The starting design is a 72-residue helical minibinder that rests mainly through its second helix against the bacterial endoribonuclease YbeY.

Target sequence: MTRATNSAKLSCTVVVLDGQWRRSLPSVERLVRRAARAALVGARRRASYSLNVALADDKRVRILNARDRKKDKPTNVLSYPSGEKAFLGDIVLARQTVWREAREQKKAPADHLAHLVVHGTLHLLGYDHETSDEDAERMERLERRILAKLGIADPYLER

Starting design: MDLQYLKDLYKSDEVTFDEFLFIAGLAVMENFGPEALIKFSKLIKKLKKEGESEEKIKEEALKFFEEEEAEQ

Modelled complex:
Amino acid sequence: MTRATNSAKLSCTVVVLDGQWRRSLPSVERLVRRAARAALVGARRRASYSLNVALADDKRVRILNARDRKKDKPTNVLSYPSGEKAFLGDIVLARQTVWREAREQKKAPADHLAHLVVHGTLHLLGYDHETSDEDAERMERLERRILAKLGIADPYLER
Amino acid sequence: MDLQYLKDLYKSDEVTFDEFLFIAGLAVMENFGPEALIKFSKLIKKLKKEGESEEKIKEEALKFFEEEEAEQ
């Protein structure tokens, strides 16, 4: 099936603010770009988009989150929508939290990272998982399809 | 991330224009909060629309940070 092979053009600016990302995942920028592009393709977007992704640590995410008047603690990912059509916004990832969650969920850190980038990108595209169970299930189904195309096991399997 | 970090980054060849602006915006958010980030984003958008050079835009980003710092 080649319907999604010519993805929407994505200009993904990836900055590494915590060098441990590269030491742990040598091709991490490529993984981030692949995941974000896969989310656009899976969401059937055809326009050109841009997106920023910062690979940060828990300390920086905690500071940014506190400035946004939400919480004074690390979280796994922050998303800052731009309000513009072509520029989706910013995603900021907290390295130590990503690794801890991957361990708790018994999955590779790379797989968890890819899932979080897909999740953050879908949020910036307007998908919502916090309003109702139906919206959450819809978003989860889309995420599973996108991750499958990336070769990543279903993150929502129950044991 | 403080002003000196951004100045050092501006002098280096280590980042692209888009990377610099992204990092500068994160620094603005980190130090001055969301209202300052909105002002910063509007400034950058305006300068790009006016056709200013990348070097001038980076200089104005640094100037913005300096001015916000002085307002604190």

All structures and binding effects described here are computed predictions, not laboratory measurements.

On the binder's second helix, E19, F22 and I23 lie against the target's strands, while M29, E30 and N31 meet a helical stretch of the target running from R60 to D68. Salt bridges join binder E30 to target R60 and binder K45 to target E84. Each mutant is made from, and compared with, the baseline, meaning the best binder design so far.

Does F22A improve predicted binding over the starting design? Yes, it improves. The phenylalanine on the second helix spreads across target V15, N52, V53, A54 and D90, whereas alanine reaches only N52. Other contacts shift too, with binder L26 settling against target L17. The ring may be too bulky for the helix to sit comfortably on these strands, despite everything it touches. F22A joins the baseline.

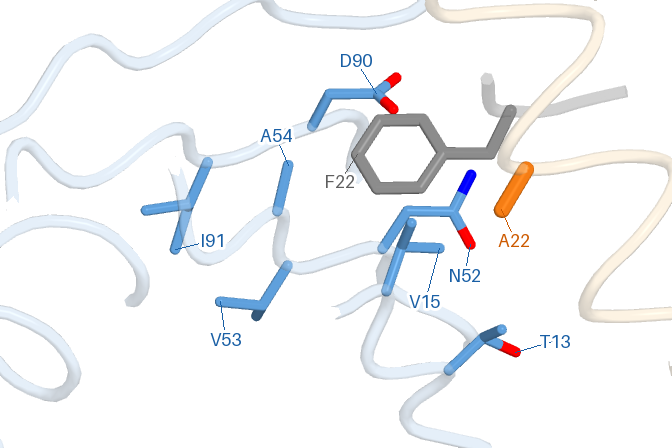
F22A, with the old side chain in gray, the new one in orange, and target T13, V15, N52, V53, A54, D90 and I91 in blue. Each close-up shows one of several predicted models, with close polar atoms joined by dashes; the text goes by what most predictions agree on, which may be fewer bonds.

Suppose M29S is introduced: what happens to binding? It is predicted to weaken greatly. Methionine, also on the second helix, nestles against target L64 and Y80, and a backbone hydrogen bond links it to R67. Serine only grazes all three, and is probably too short and polar to cover this hydrophobic patch.

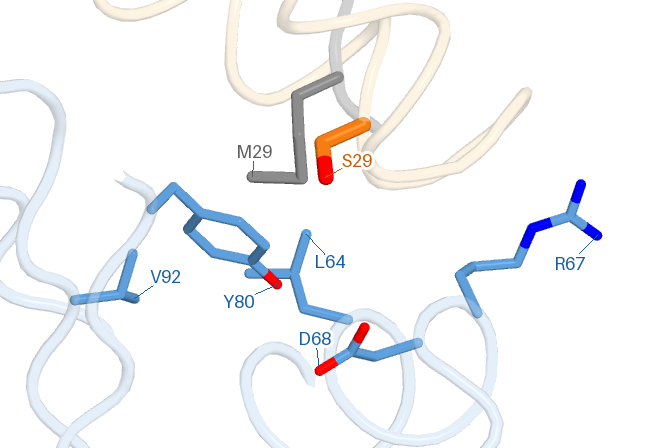
M29S beside target L64, R67, D68, Y80 and V92.

With M29D, would the binder be expected to hold the target more firmly? No, far less firmly. This mutant cannot be placed reliably on the target, so its contacts are unknown. A likely difficulty is the cost of burying a charge where methionine meets target L64 and Y80, close to the acidic D68.

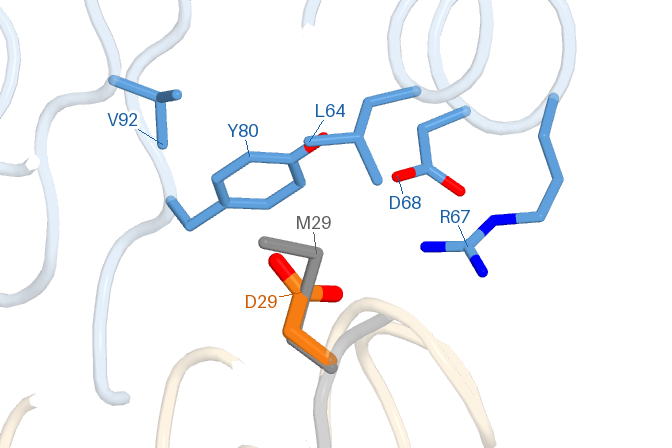
M29D laid onto the baseline's pose, with target L64, R67, D68, Y80 and V92.

Does K42R sacrifice predicted binding strength? No, strength is roughly preserved. Lysine on the third helix only brushes E84 in a target loop, while arginine forms a salt bridge with it. Competition from water may leave that pairing with little net value. The baseline keeps lysine.

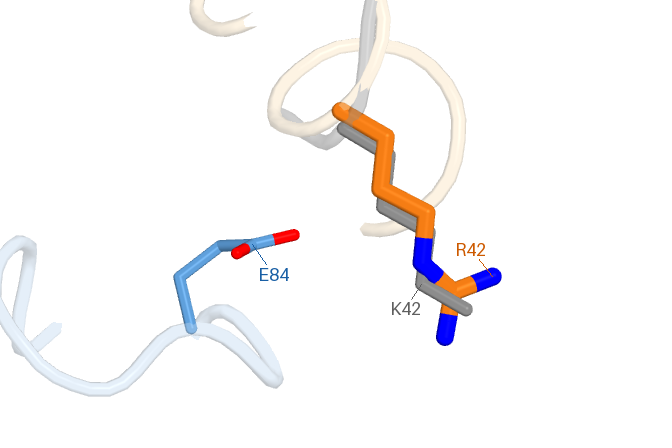
K42R next to target E84.

For modelled binding, is P34L an upgrade or a downgrade? A large downgrade. Proline on the third helix leans on target D68 and Y80, and leucine keeps only Y80. A backbone hydrogen bond to target R67 also passes from binder M29 to N31, suggesting that the bulkier side chain disturbs the junction between the binder's second and third helices.

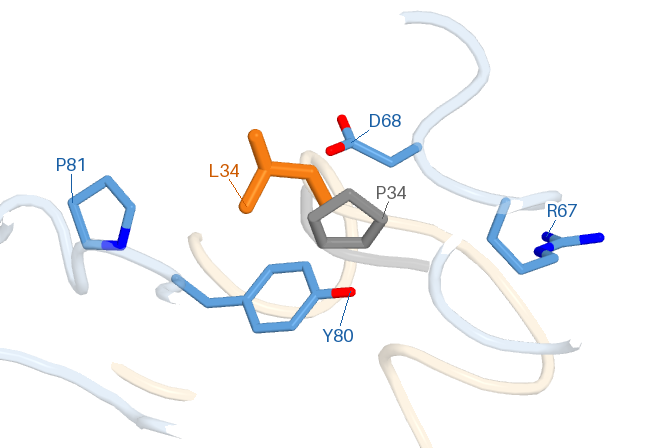
P34L with target R67, D68, Y80 and P81.

Does the L26M mutant retain less predicted affinity than the baseline? No, it retains about the same. On the second helix, leucine touches target L17, whereas methionine reaches A54 and V92 on the target's strands. One hydrophobic contact seems to substitute for another, and the change is not kept.

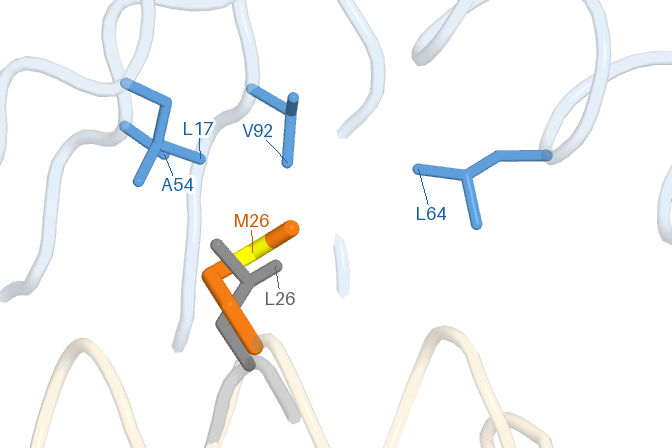
L26M among target L17, A54, L64 and V92.

Compared with the baseline, does M29W improve computed binding? No, it declines. Tryptophan keeps methionine's contacts with target L64 and Y80 and adds L78 and V92. However, binder L26 leaves target L17 and binder P34 leaves target D68, so making room for the large ring may compromise the fit elsewhere.

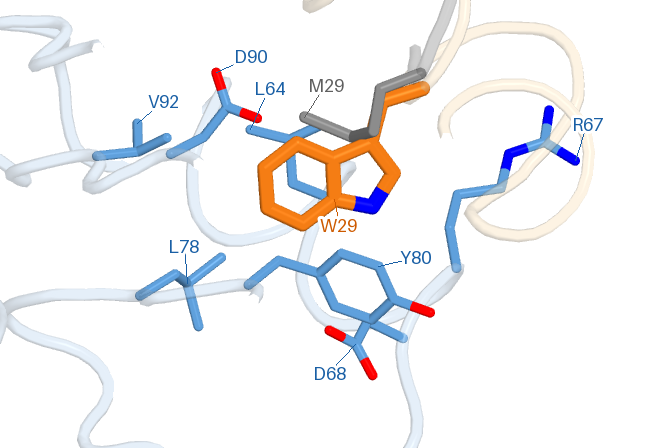
M29W amid target L64, R67, D68, L78, Y80, D90 and V92.

If D18L is introduced, what is expected to happen to binding? Probably very little. Aspartate on the second helix skims target S11 and T13, and leucine sits more closely against T13. Extra hydrophobic surface apparently earns little beside these small polar residues, so aspartate stays.

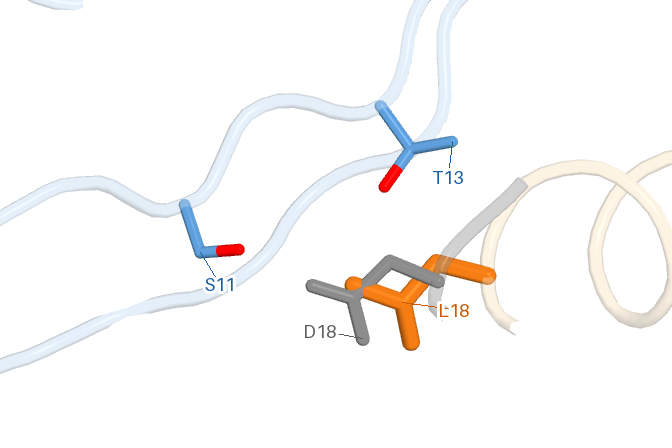
D18L alongside target S11 and T13.

Would a binder carrying K45S be predicted to grip the target more firmly? Yes, more firmly. Serine on the third helix stays against target E84 but gives up lysine's salt bridge. Farther away, binder M29 and E30 gain packing against target R67 and I63 respectively, while some other contacts lapse. A shorter side chain may let the binder settle differently, though the contacts do not clearly explain the gain. K45S joins F22A in the baseline.

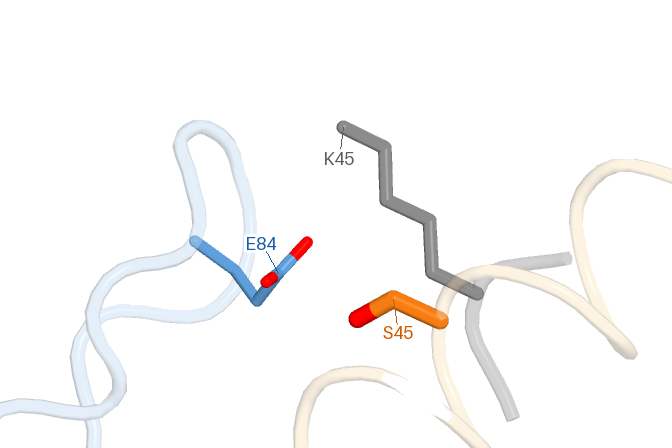
K45S beside target E84.

Does S45V cost any modelled binding strength? No, strength holds about level. Valine touches target E84 as serine does, and binder K42 gains a salt bridge to E84 and a hydrogen bond to the backbone of target G83. Small size may matter more than polarity at position 45. The baseline keeps serine.

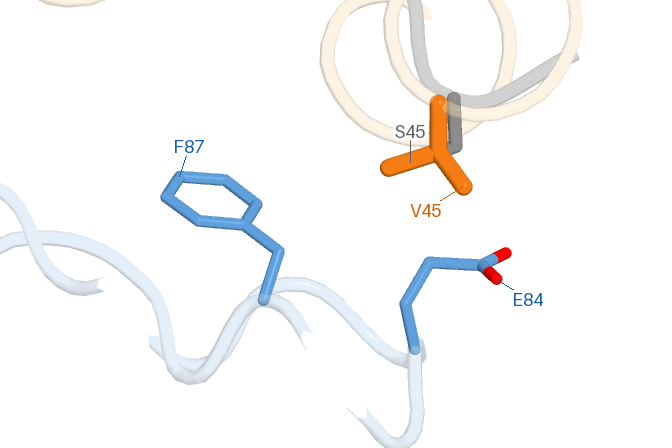
S45V with target E84 and F87.

Is M29L a step up or a step down for predicted binding? A step up. In this baseline, methionine lies against target L64, R67, D68 and Y80. Leucine confines its packing to L64 and Y80, with a backbone hydrogen bond to R67, while binder P34 comes to rest on target D68 and Y80. A compact, less flexible hydrophobic side chain plausibly fills the patch and leaves room for the proline. M29L is carried forward.

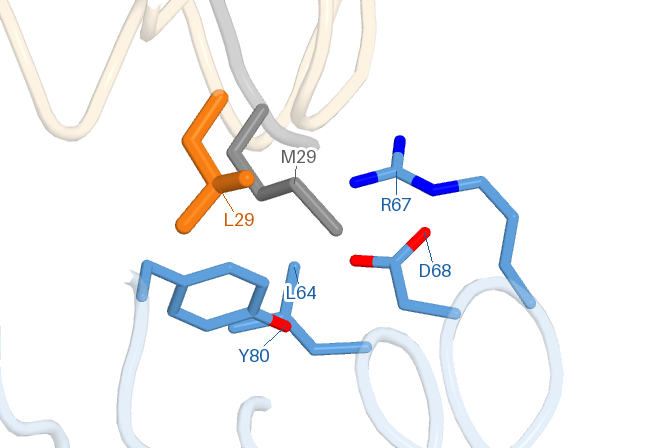
M29L next to target L64, R67, D68 and Y80.

Does Q4E leave the binder with less computed affinity than the baseline? No, with about the same. Neither glutamine nor glutamate makes a lasting target contact from this spot on the first helix, which probably explains why the added charge matters so little. Glutamine stays.

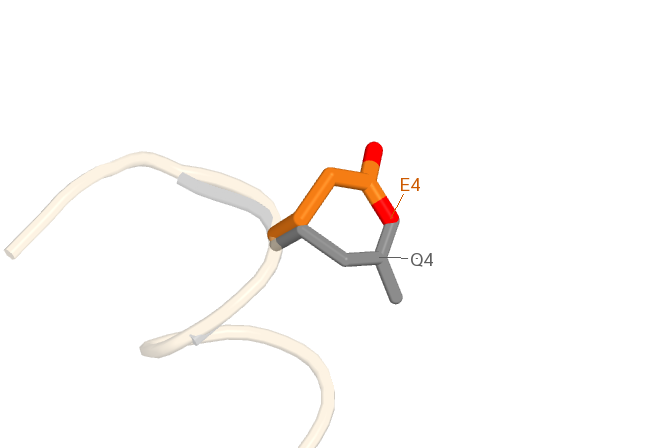
Q4E, with no target residue near enough to draw.

Does the E55D mutant improve on the baseline's predicted binding? No, it is on a par. The change shortens an acidic side chain on the fourth helix, and neither version engages the target consistently. It is not carried forward.

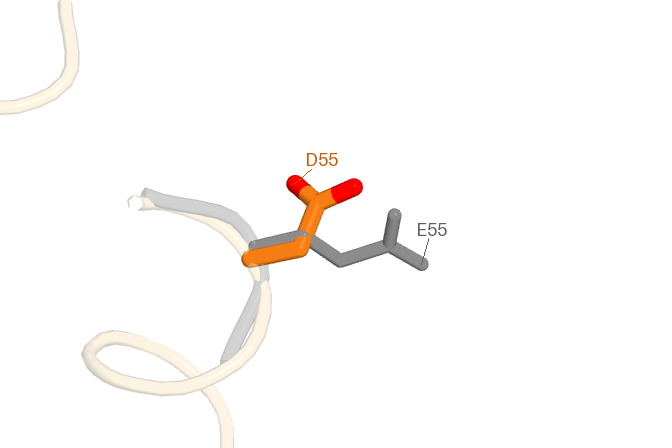
E55D, with no target residue within drawing range.

Suppose the binder carries P34N: how does binding respond? The prediction shows little change, and proline stays. Asparagine keeps the contact with target Y80 and loses D68, just as leucine does at this position. Losing D68 is therefore unlikely to explain leucine's poor result by itself, and the more compact, polar asparagine may simply be easier to accommodate beside the target's charged R67 and D68.

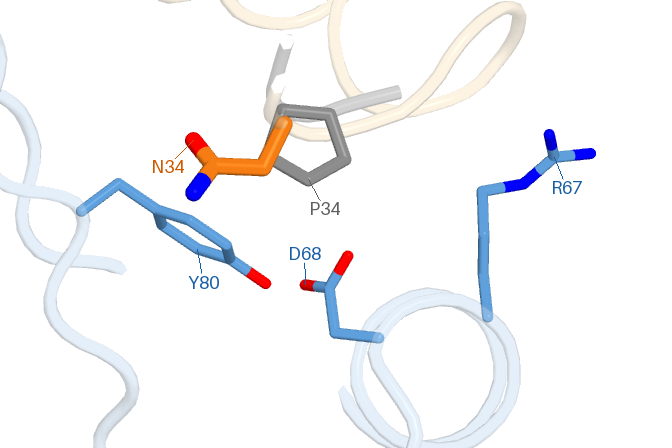
P34N near target R67, D68 and Y80.

Would E19Q give the binder a firmer modelled hold? No, one about as firm as before. Glutamate on the second helix lightly touches target T13, V14 and V15, while glutamine lies closer against T13 and V15. Removing the charge may ease the approach to this uncharged strand, but it brings no clear benefit and is not kept.

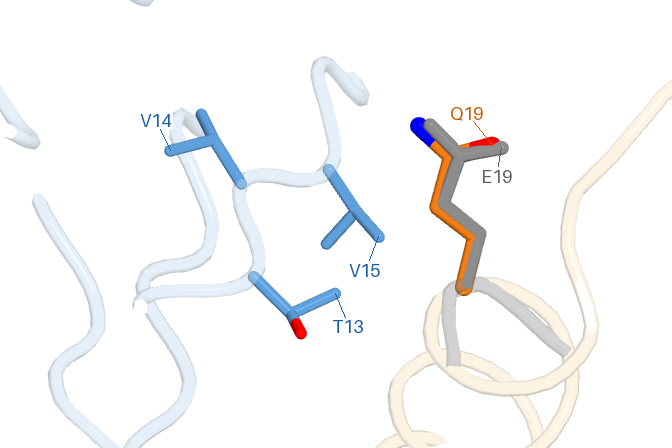
E19Q alongside target T13, V14 and V15.

Does D18M give up any predicted binding strength? No, strength is essentially preserved. Aspartate rests on target T13 in this baseline, and methionine hardly reaches it. Together with the leucine result, this suggests a tolerant position at the rim of the interface. Aspartate remains.

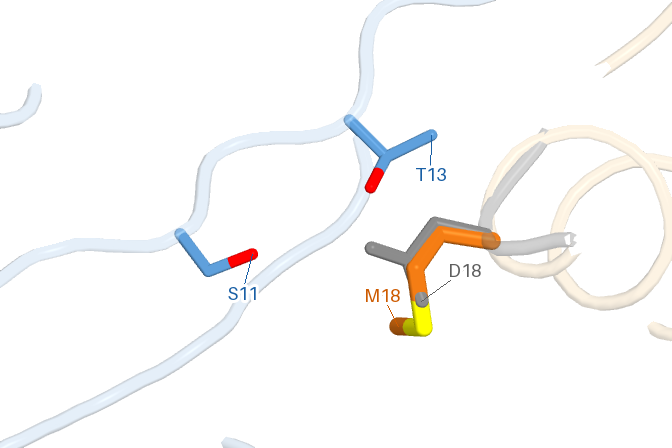
D18M beside target S11 and T13.

The best design overall combines F22A, M29L and K45S. It is predicted to bind far better than the starting design, and its interface is modelled with confidence.

Final design: MDLQYLKDLYKSDEVTFDEFLAIAGLAVLENFGPEALIKFSKLISKLKKEGESEEKIKEEALKFFEEEEAEQ

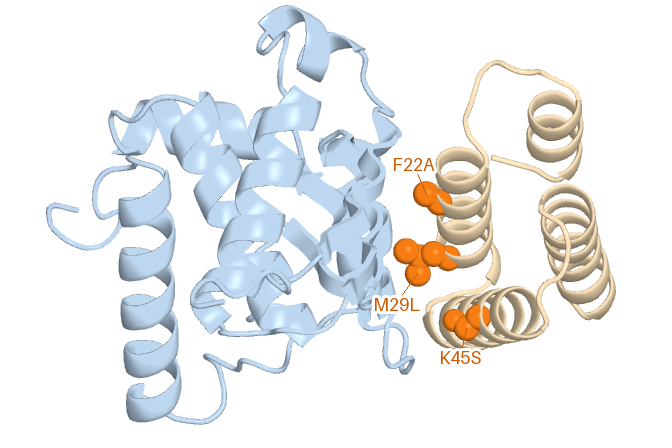
The final complex, with the target in pale blue, the binder in pale orange, and the side chains that differ from the start as orange spheres.

What does this target want from a binder? The predictions favor a helix with modestly sized hydrophobic side chains: binder A22 against target N52, I23 against V15, L26 against L17 and, especially, L29 against L64 and Y80. Around them, binder E30 pairs with target R60, P34 and L37 rest on Y80, and S41 meets F87, although the contributions of I23, E30, L37 and S41 are untested. Proline or asparagine suits binder position 34, and a small residue such as serine or valine suits position 45, opposite target E84.

On the binder, the predictions argue against phenylalanine at 22, leucine at 34, lysine at 45, and serine, aspartate or tryptophan at 29. Added salt bridges to target E84 and extra hydrophobic surface at binder position 18 bring no evident gain. Overall, they favor side chains that fit the available space over those that simply touch more of the target.